Scientist: What surface does this minibinder cover on its target, a GNAT family acetyltransferase from Holdemania?

The target sequence is: MKMETDRIRLRPWDRKDLEDLYAFAKNPAVGPQAGWRPHQSKEESSQILSRMITTPDAFAVVLKSTMRVTGMISAGIDTSRRNLAAKTIGCALDEAYWNQGIMTEAVGLMIRHLFDDPGTELIAMDHFVDNWGSRRVIEKNGFHYEGTIRQKVRLYTGEVKDCRCYSLTRAEFEMRNASS

The starting binder, 93 residues long, is: SSEKDKKAQKLAKQIIPLLELYLKTSTGERDLARKSIKELKKLEKGDKSVEDKVFALVANFIAKAPPSNDIVRDVYILFQELFPEDFAMLMLR

Predicted complex (target, then binder):
Amino acid sequence: MKMETDRIRLRPWDRKDLEDLYAFAKNPAVGPQAGWRPHQSKEESSQILSRMITTPDAFAVVLKSTMRVTGMISAGIDTSRRNLAAKTIGCALDEAYWNQGIMTEAVGLMIRHLFDDPGTELIAMDHFVDNWGSRRVIEKNGFHYEGTIRQKVRLYTGEVKDCRCYSLTRAEFEMRNASS
Amino acid sequence: SSEKDKKAQKLAKQIIPLLELYLKTSTGERDLARKSIKELKKLEKGDKSVEDKVFALVANFIAKAPPSNDIVRDVYILFQELFPEDFAMLMLR
């Protein structure tokens, strides 16, 4: 239930986060690697923010040294599975904060949060095959590689992406924590 | 605006039968499903965005209902179809 590390906190979104959200969401280096169009206006970001505020398990990634929002992380239902309580995690981080381990920590917090619900059986993540940052984040969190789905997603640009797919079972999560 | 509201109302009409089936076949979160049906049936144009109301109701149900339930999964899929931009940013990738 503690949603923080020494340097980051995950928390619900707040209306005051608009400027921080727009700053990274307008950056064409950020959204497209996660599969979404860069925000084209602050008004667009404001609409999305109001929806994130009402979405459970949608969190702002806050850097504690500045108290500024540096990214986002959220969870939803893994629709590729049936009759299984499977969740999926999506995330994005401001370009200025890449390669510092921040998203690895954020994903670790989200994994613990989701498995704190005893009903959750499995967490899935995927990334576009050319997204090396996301690959490192997923691998460092101990996810099991399941395979690559060719032509899994068509982006808003028309480009078609292959995705590497991963999962982490409750049993794997519990074994890892028992041996640390 | 009016076109988005019409799509949201149409989708709400598709979700209501699924929630009613959920009530007949499931034991968890029954009060929430019942409340969600009641509120979805009340949807009105012009008061505020119907789209925002549908989003909030369905997001809350999905978050609290058992994710292993196939009806919940079907509701989630319909939700993704209405709000594809929001889902791309929120949930995957």

Colleague: It covers a target helix bearing Arg51 and Met52, a strand running through Ala75 and Ile77, and loops carrying Trp36, Pro56 and Arg82. All structures and binding effects here are computed with a model, not measured.

Scientist: The first trial changes binder Pro67 to Ala. Is it worth synthesizing if I want tighter binding?

Colleague: Likely yes: predicted binding is far better, making this the best design so far. The loop proline lies against target Ile77, Ala85 and Lys87, while alanine keeps only Ala85. Elsewhere, binder Asn60 now meets target Pro56. Removing the rigid proline may let the binder settle more comfortably.

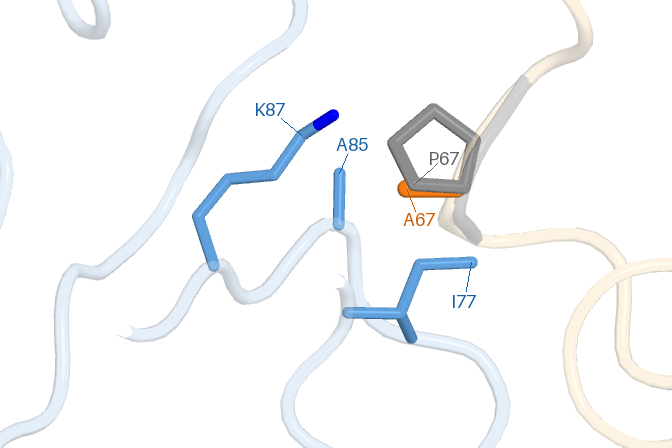
Pro67 to Ala, with the old side chain gray, the new one orange, and target Ile77, Ala85 and Lys87 blue. Each close-up shows one of several predicted models, with close polar atoms joined by dashes; a bond that most other predictions lack is treated as absent in the text.

Scientist: Building on that, which way does binding move with Asp70 to Ala?

Colleague: Downward, in the prediction, so Asp70 stays. From binder helix 4, aspartate forms a salt bridge with target Arg82 and a hydrogen bond to the Asn83 backbone. Alanine only grazes Asn83, and losing those polar links probably explains the drop.

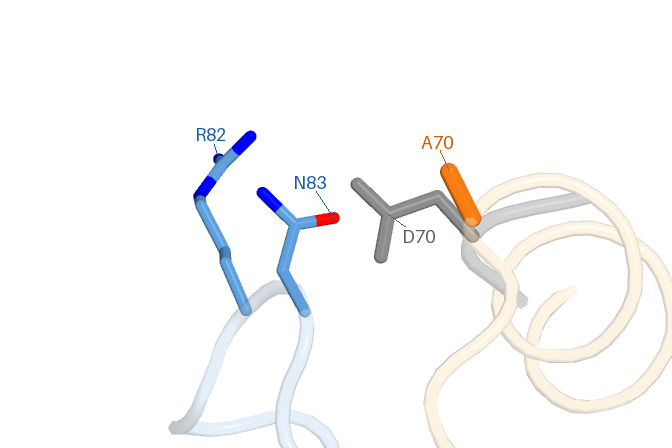
Asp70 to Ala, beside target Arg82 and Asn83.

Scientist: Can Ala63 to Trp, in helix 3, be regarded as beneficial?

Colleague: No, it is predicted to be highly detrimental. Alanine rests on target Pro56. Tryptophan also reaches Thr55, Asp57 and Ala75, hydrogen bonding to the Ala75 backbone, but binder Asn60 loses its hold on Pro56. Despite the added contacts, the large ring may disturb a close fit.

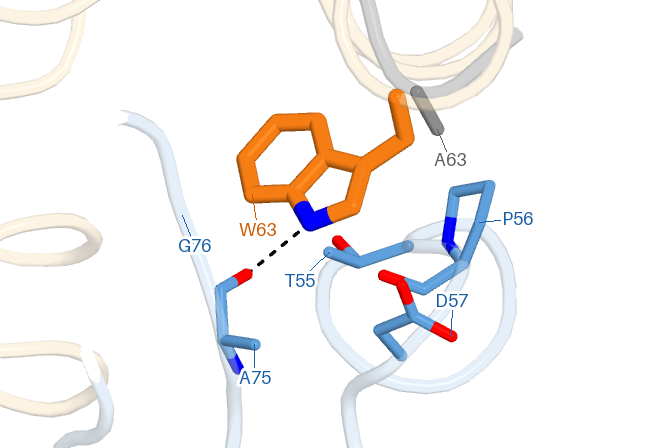
Ala63 to Trp, with target Thr55, Pro56, Asp57, Ala75 and Gly76.

Scientist: Say we put Phe83 to Asp into the binder. Gain, loss, or no real change?

Colleague: A predicted loss. This loop phenylalanine leans against target Arg51. Aspartate makes a salt bridge there instead, and binder Asp86 stops packing against the same arginine. With several binder acids already around Arg51, another charge may be worth less than an aromatic surface.

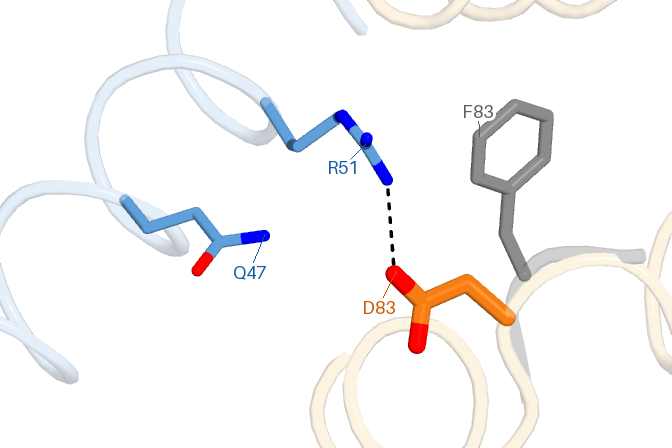
Phe83 to Asp, near target Gln47 and Arg51.

Scientist: Explain what Ala56 to Leu does to binding.

Colleague: It severely impairs modelled binding. Both side chains touch target Thr54 from helix 3, but with leucine the contact between binder Asn60 and target Pro56 disappears. As at position 63, extra bulk may hold the helix away from the target.

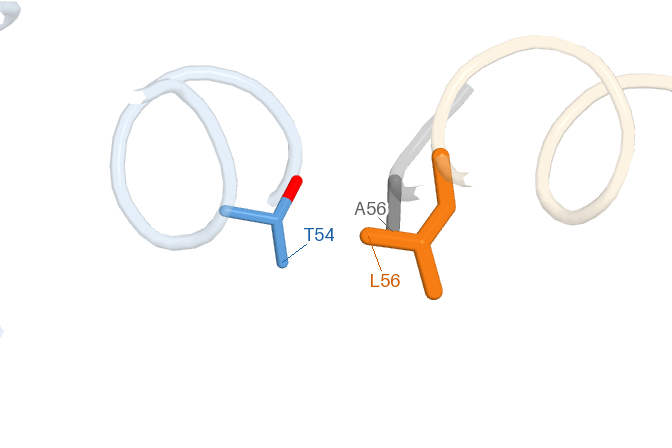
Ala56 to Leu, next to target Thr54.

Scientist: Does the Ile62 to Thr variant bind more tightly than the best design so far?

Colleague: Yes, it is predicted to, and the mutation is carried forward. Isoleucine in helix 3 sits against target Ile77, which threonine hardly reaches. Elsewhere, binder Glu85 is no longer close to target Glu44. That could ease repulsion, but the same separation occurs in variants that fare worse, so the contacts don't clearly explain the gain.

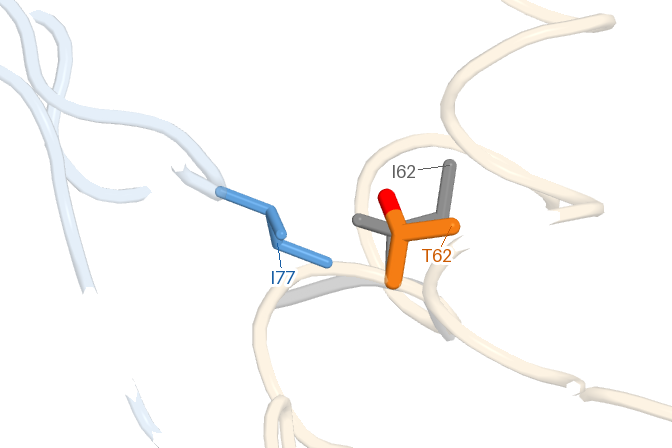
Ile62 to Thr, beside target Ile77.

Scientist: Would binder Leu92 to Ala be worth making for tighter binding?

Colleague: Probably yes: computed binding improves, and this becomes the best design so far. The loop leucine contacts target Ala34, Trp36, Cys91 and Ala92. Alanine keeps Trp36 and gains a hydrogen bond between its backbone and that of Cys91. Binder Asp86, Ala88 and Met89 pick up target Ile48, Trp36 and Ala25, respectively, although contacts with target Thr54 and Ser74 are lost. A smaller side chain seems to let the backbone approach more closely.

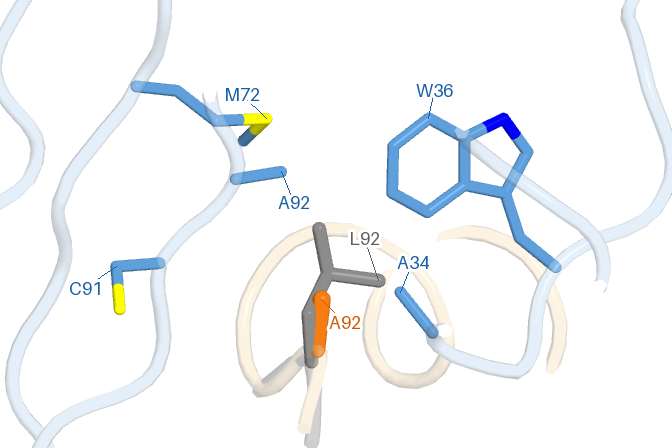
Binder Leu92 to Ala, with target Ala34, Trp36, Met72, Cys91 and Ala92.

Scientist: In which direction does Leu90 to Val take binding?

Colleague: Downward: predicted binding deteriorates. Leucine in helix 5 meets target Met52. Valine keeps that and adds Thr55, but binder Ala92 loses target Trp36 and Cys91, and binder Met89 loses target Ala25. Valine branches close to the backbone and suits helices less well, so it may shift this whole segment.

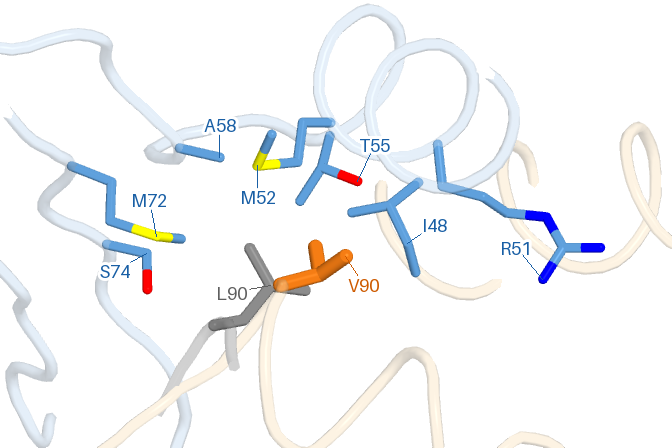
Leu90 to Val, among target residues including Met52, Thr55 and Ser74.

Scientist: Is Tyr76 to Leu beneficial for engaging the target?

Colleague: No, expected binding is much weaker. From helix 4, tyrosine lies across target Gly76, Ile77 and Thr79. Leucine loses Gly76, while binder Asn60 lets go of target Thr54 and Pro56, and binder Asp86 of target Ile48. Glycine leaves the strand's backbone exposed, and a flat ring probably covers it better than a branched chain.

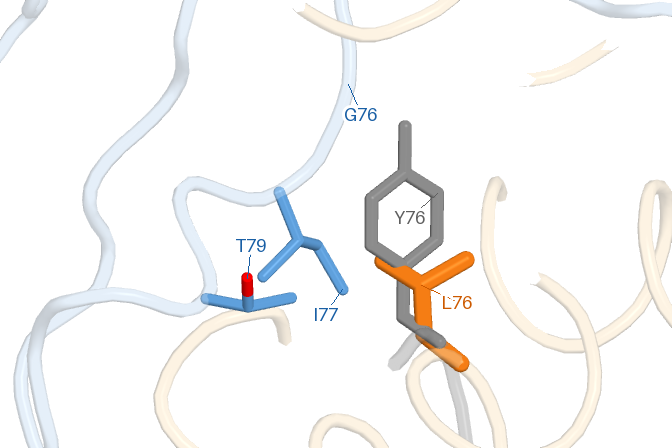
Tyr76 to Leu, against target Gly76, Ile77 and Thr79.

Scientist: Suppose we change binder Ala92 to Val. Gain, loss, or neither?

Colleague: A loss, by the prediction. Alanine's backbone hydrogen bond with target Cys91 goes, and valine only brushes Ala34 and Trp36. Binder Ala88, Met89 and Arg93 lose contacts too, although those with target Thr54 and Ser74 return. Together with leucine, this suggests there is little room here.

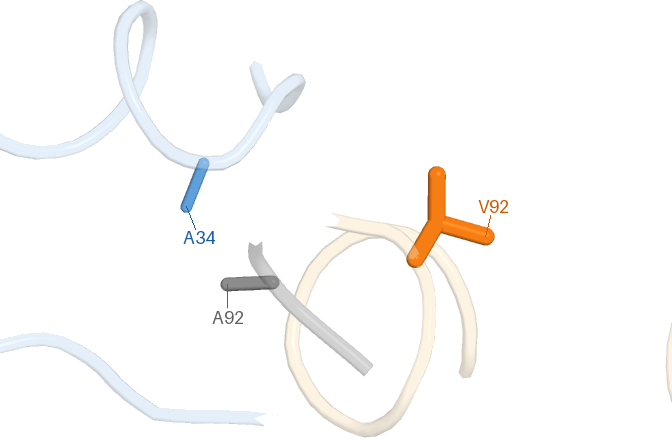
Binder Ala92 to Val near target Ala34, with the old binder overlaid on the new pose.

Scientist: What does Met89 to Phe do?

Colleague: It leaves predicted binding about the same, so methionine stays. From helix 5, methionine sits among target Ala25, Trp36, His39, Ile48 and Met72. Phenylalanine also reaches Leu21, Phe24 and Met52, while binder Ala88 loses target Trp36. This largely hydrophobic pocket appears to accept either, without rewarding the extra contacts.

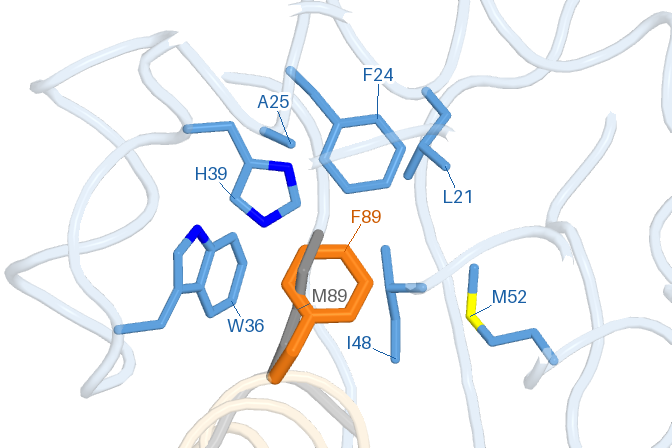
Met89 to Phe, among target Leu21, Phe24, Ala25, Trp36, His39, Ile48 and Met52.

Scientist: Does Asp70 to Glu give tighter binding than the best design so far?

Colleague: No, modelled binding is essentially unchanged, and aspartate remains. Glutamate preserves both the salt bridge to target Arg82 and the hydrogen bond to the Asn83 backbone. Given the alanine trial, the acidic group seems to matter more than side-chain length.

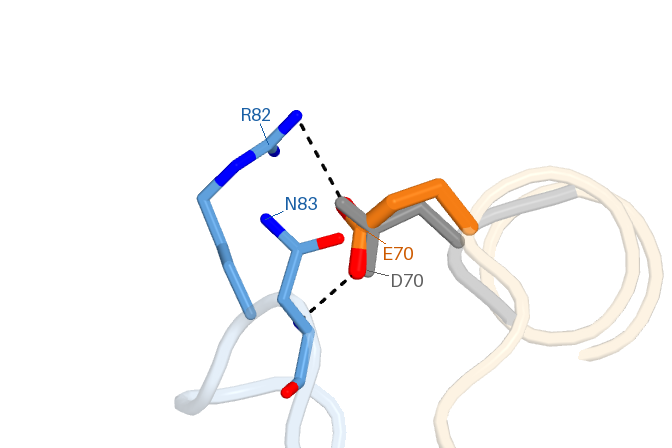
Asp70 to Glu, beside target Arg82 and Asn83.

Scientist: Is binder Ala92 to Ser worth synthesizing for a tighter grip?

Colleague: Probably not; predicted binding looks unchanged. Serine keeps the backbone bond with target Cys91 and hydrogen bonds to Trp36, where alanine simply packs. Binder Ala88 and Met89 lose target Trp36 and Ala25, respectively. Alanine stays, but either small residue seems to fit.

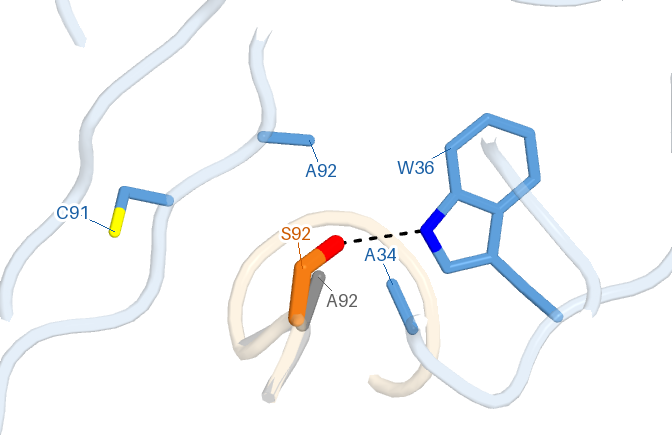
Binder Ala92 to Ser, with target Ala34, Trp36, Cys91 and Ala92.

Scientist: Which way does binding go with the binder's Ile77 to Asn?

Colleague: Neither way, in the prediction, so isoleucine is retained. Both residues touch target Thr79 from helix 4. Binder Arg73 and Tyr76 lose their contacts with that threonine at no evident cost, suggesting some tolerance here.

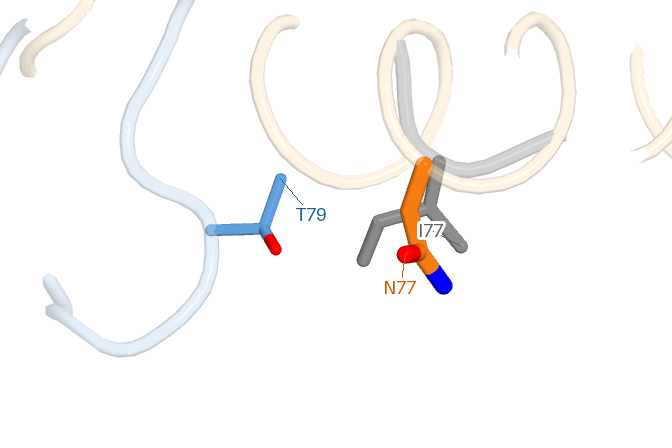
Binder Ile77 to Asn, next to target Thr79.

Scientist: Can Phe55 to Tyr be considered beneficial?

Colleague: No, it is predicted to be inconsequential and isn't kept. Either ring lies against target Arg51 from helix 3, and tyrosine adds a hydrogen bond to target Thr55. That bond may only repay the cost of taking the hydroxyl out of water.

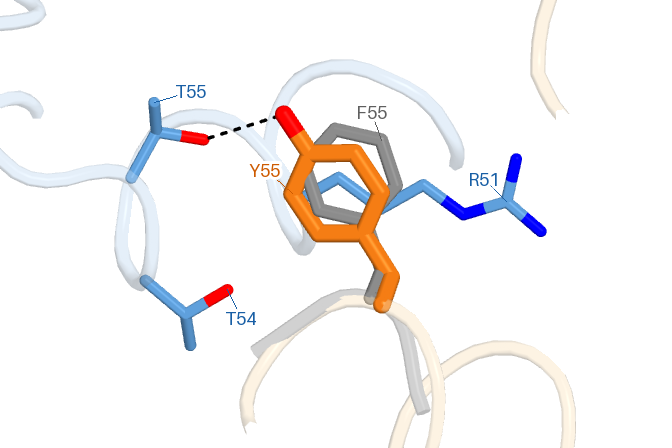
Phe55 to Tyr, with target Arg51, Thr54 and Thr55.

Scientist: Which design comes out best overall?

Colleague: The one combining Pro67 to Ala, Ile62 to Thr and Leu92 to Ala. It is predicted to bind far better than the start, with a confidently modelled interface.

Its sequence is: SSEKDKKAQKLAKQIIPLLELYLKTSTGERDLARKSIKELKKLEKGDKSVEDKVFALVANFTAKAPASNDIVRDVYILFQELFPEDFAMLMAR

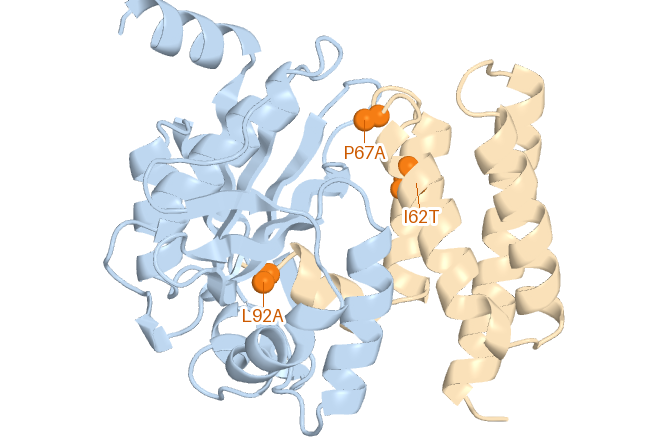
The whole final complex, with the target pale blue, the binder pale orange, and side chains that differ from the start as orange spheres.

Scientist: So what does this target want from a binder?

Colleague: The predictions favor aromatic rings at binder position 76, over target Gly76, and at 83, against target Arg51. They favor an acid at 70 for target Arg82, leucine over valine at 90 for target Met52, and either methionine or phenylalanine at 89 in the pocket by target Trp36. Elsewhere on the binder they favor modest size: alanine at 56, 63 and 67, threonine at 62, and alanine or serine at 92, where the backbone pairs with target Cys91. They argue against proline at 67, removing the acid at 70, and adding bulk at 56, 63 or 92, even when the larger side chain touches more of the target.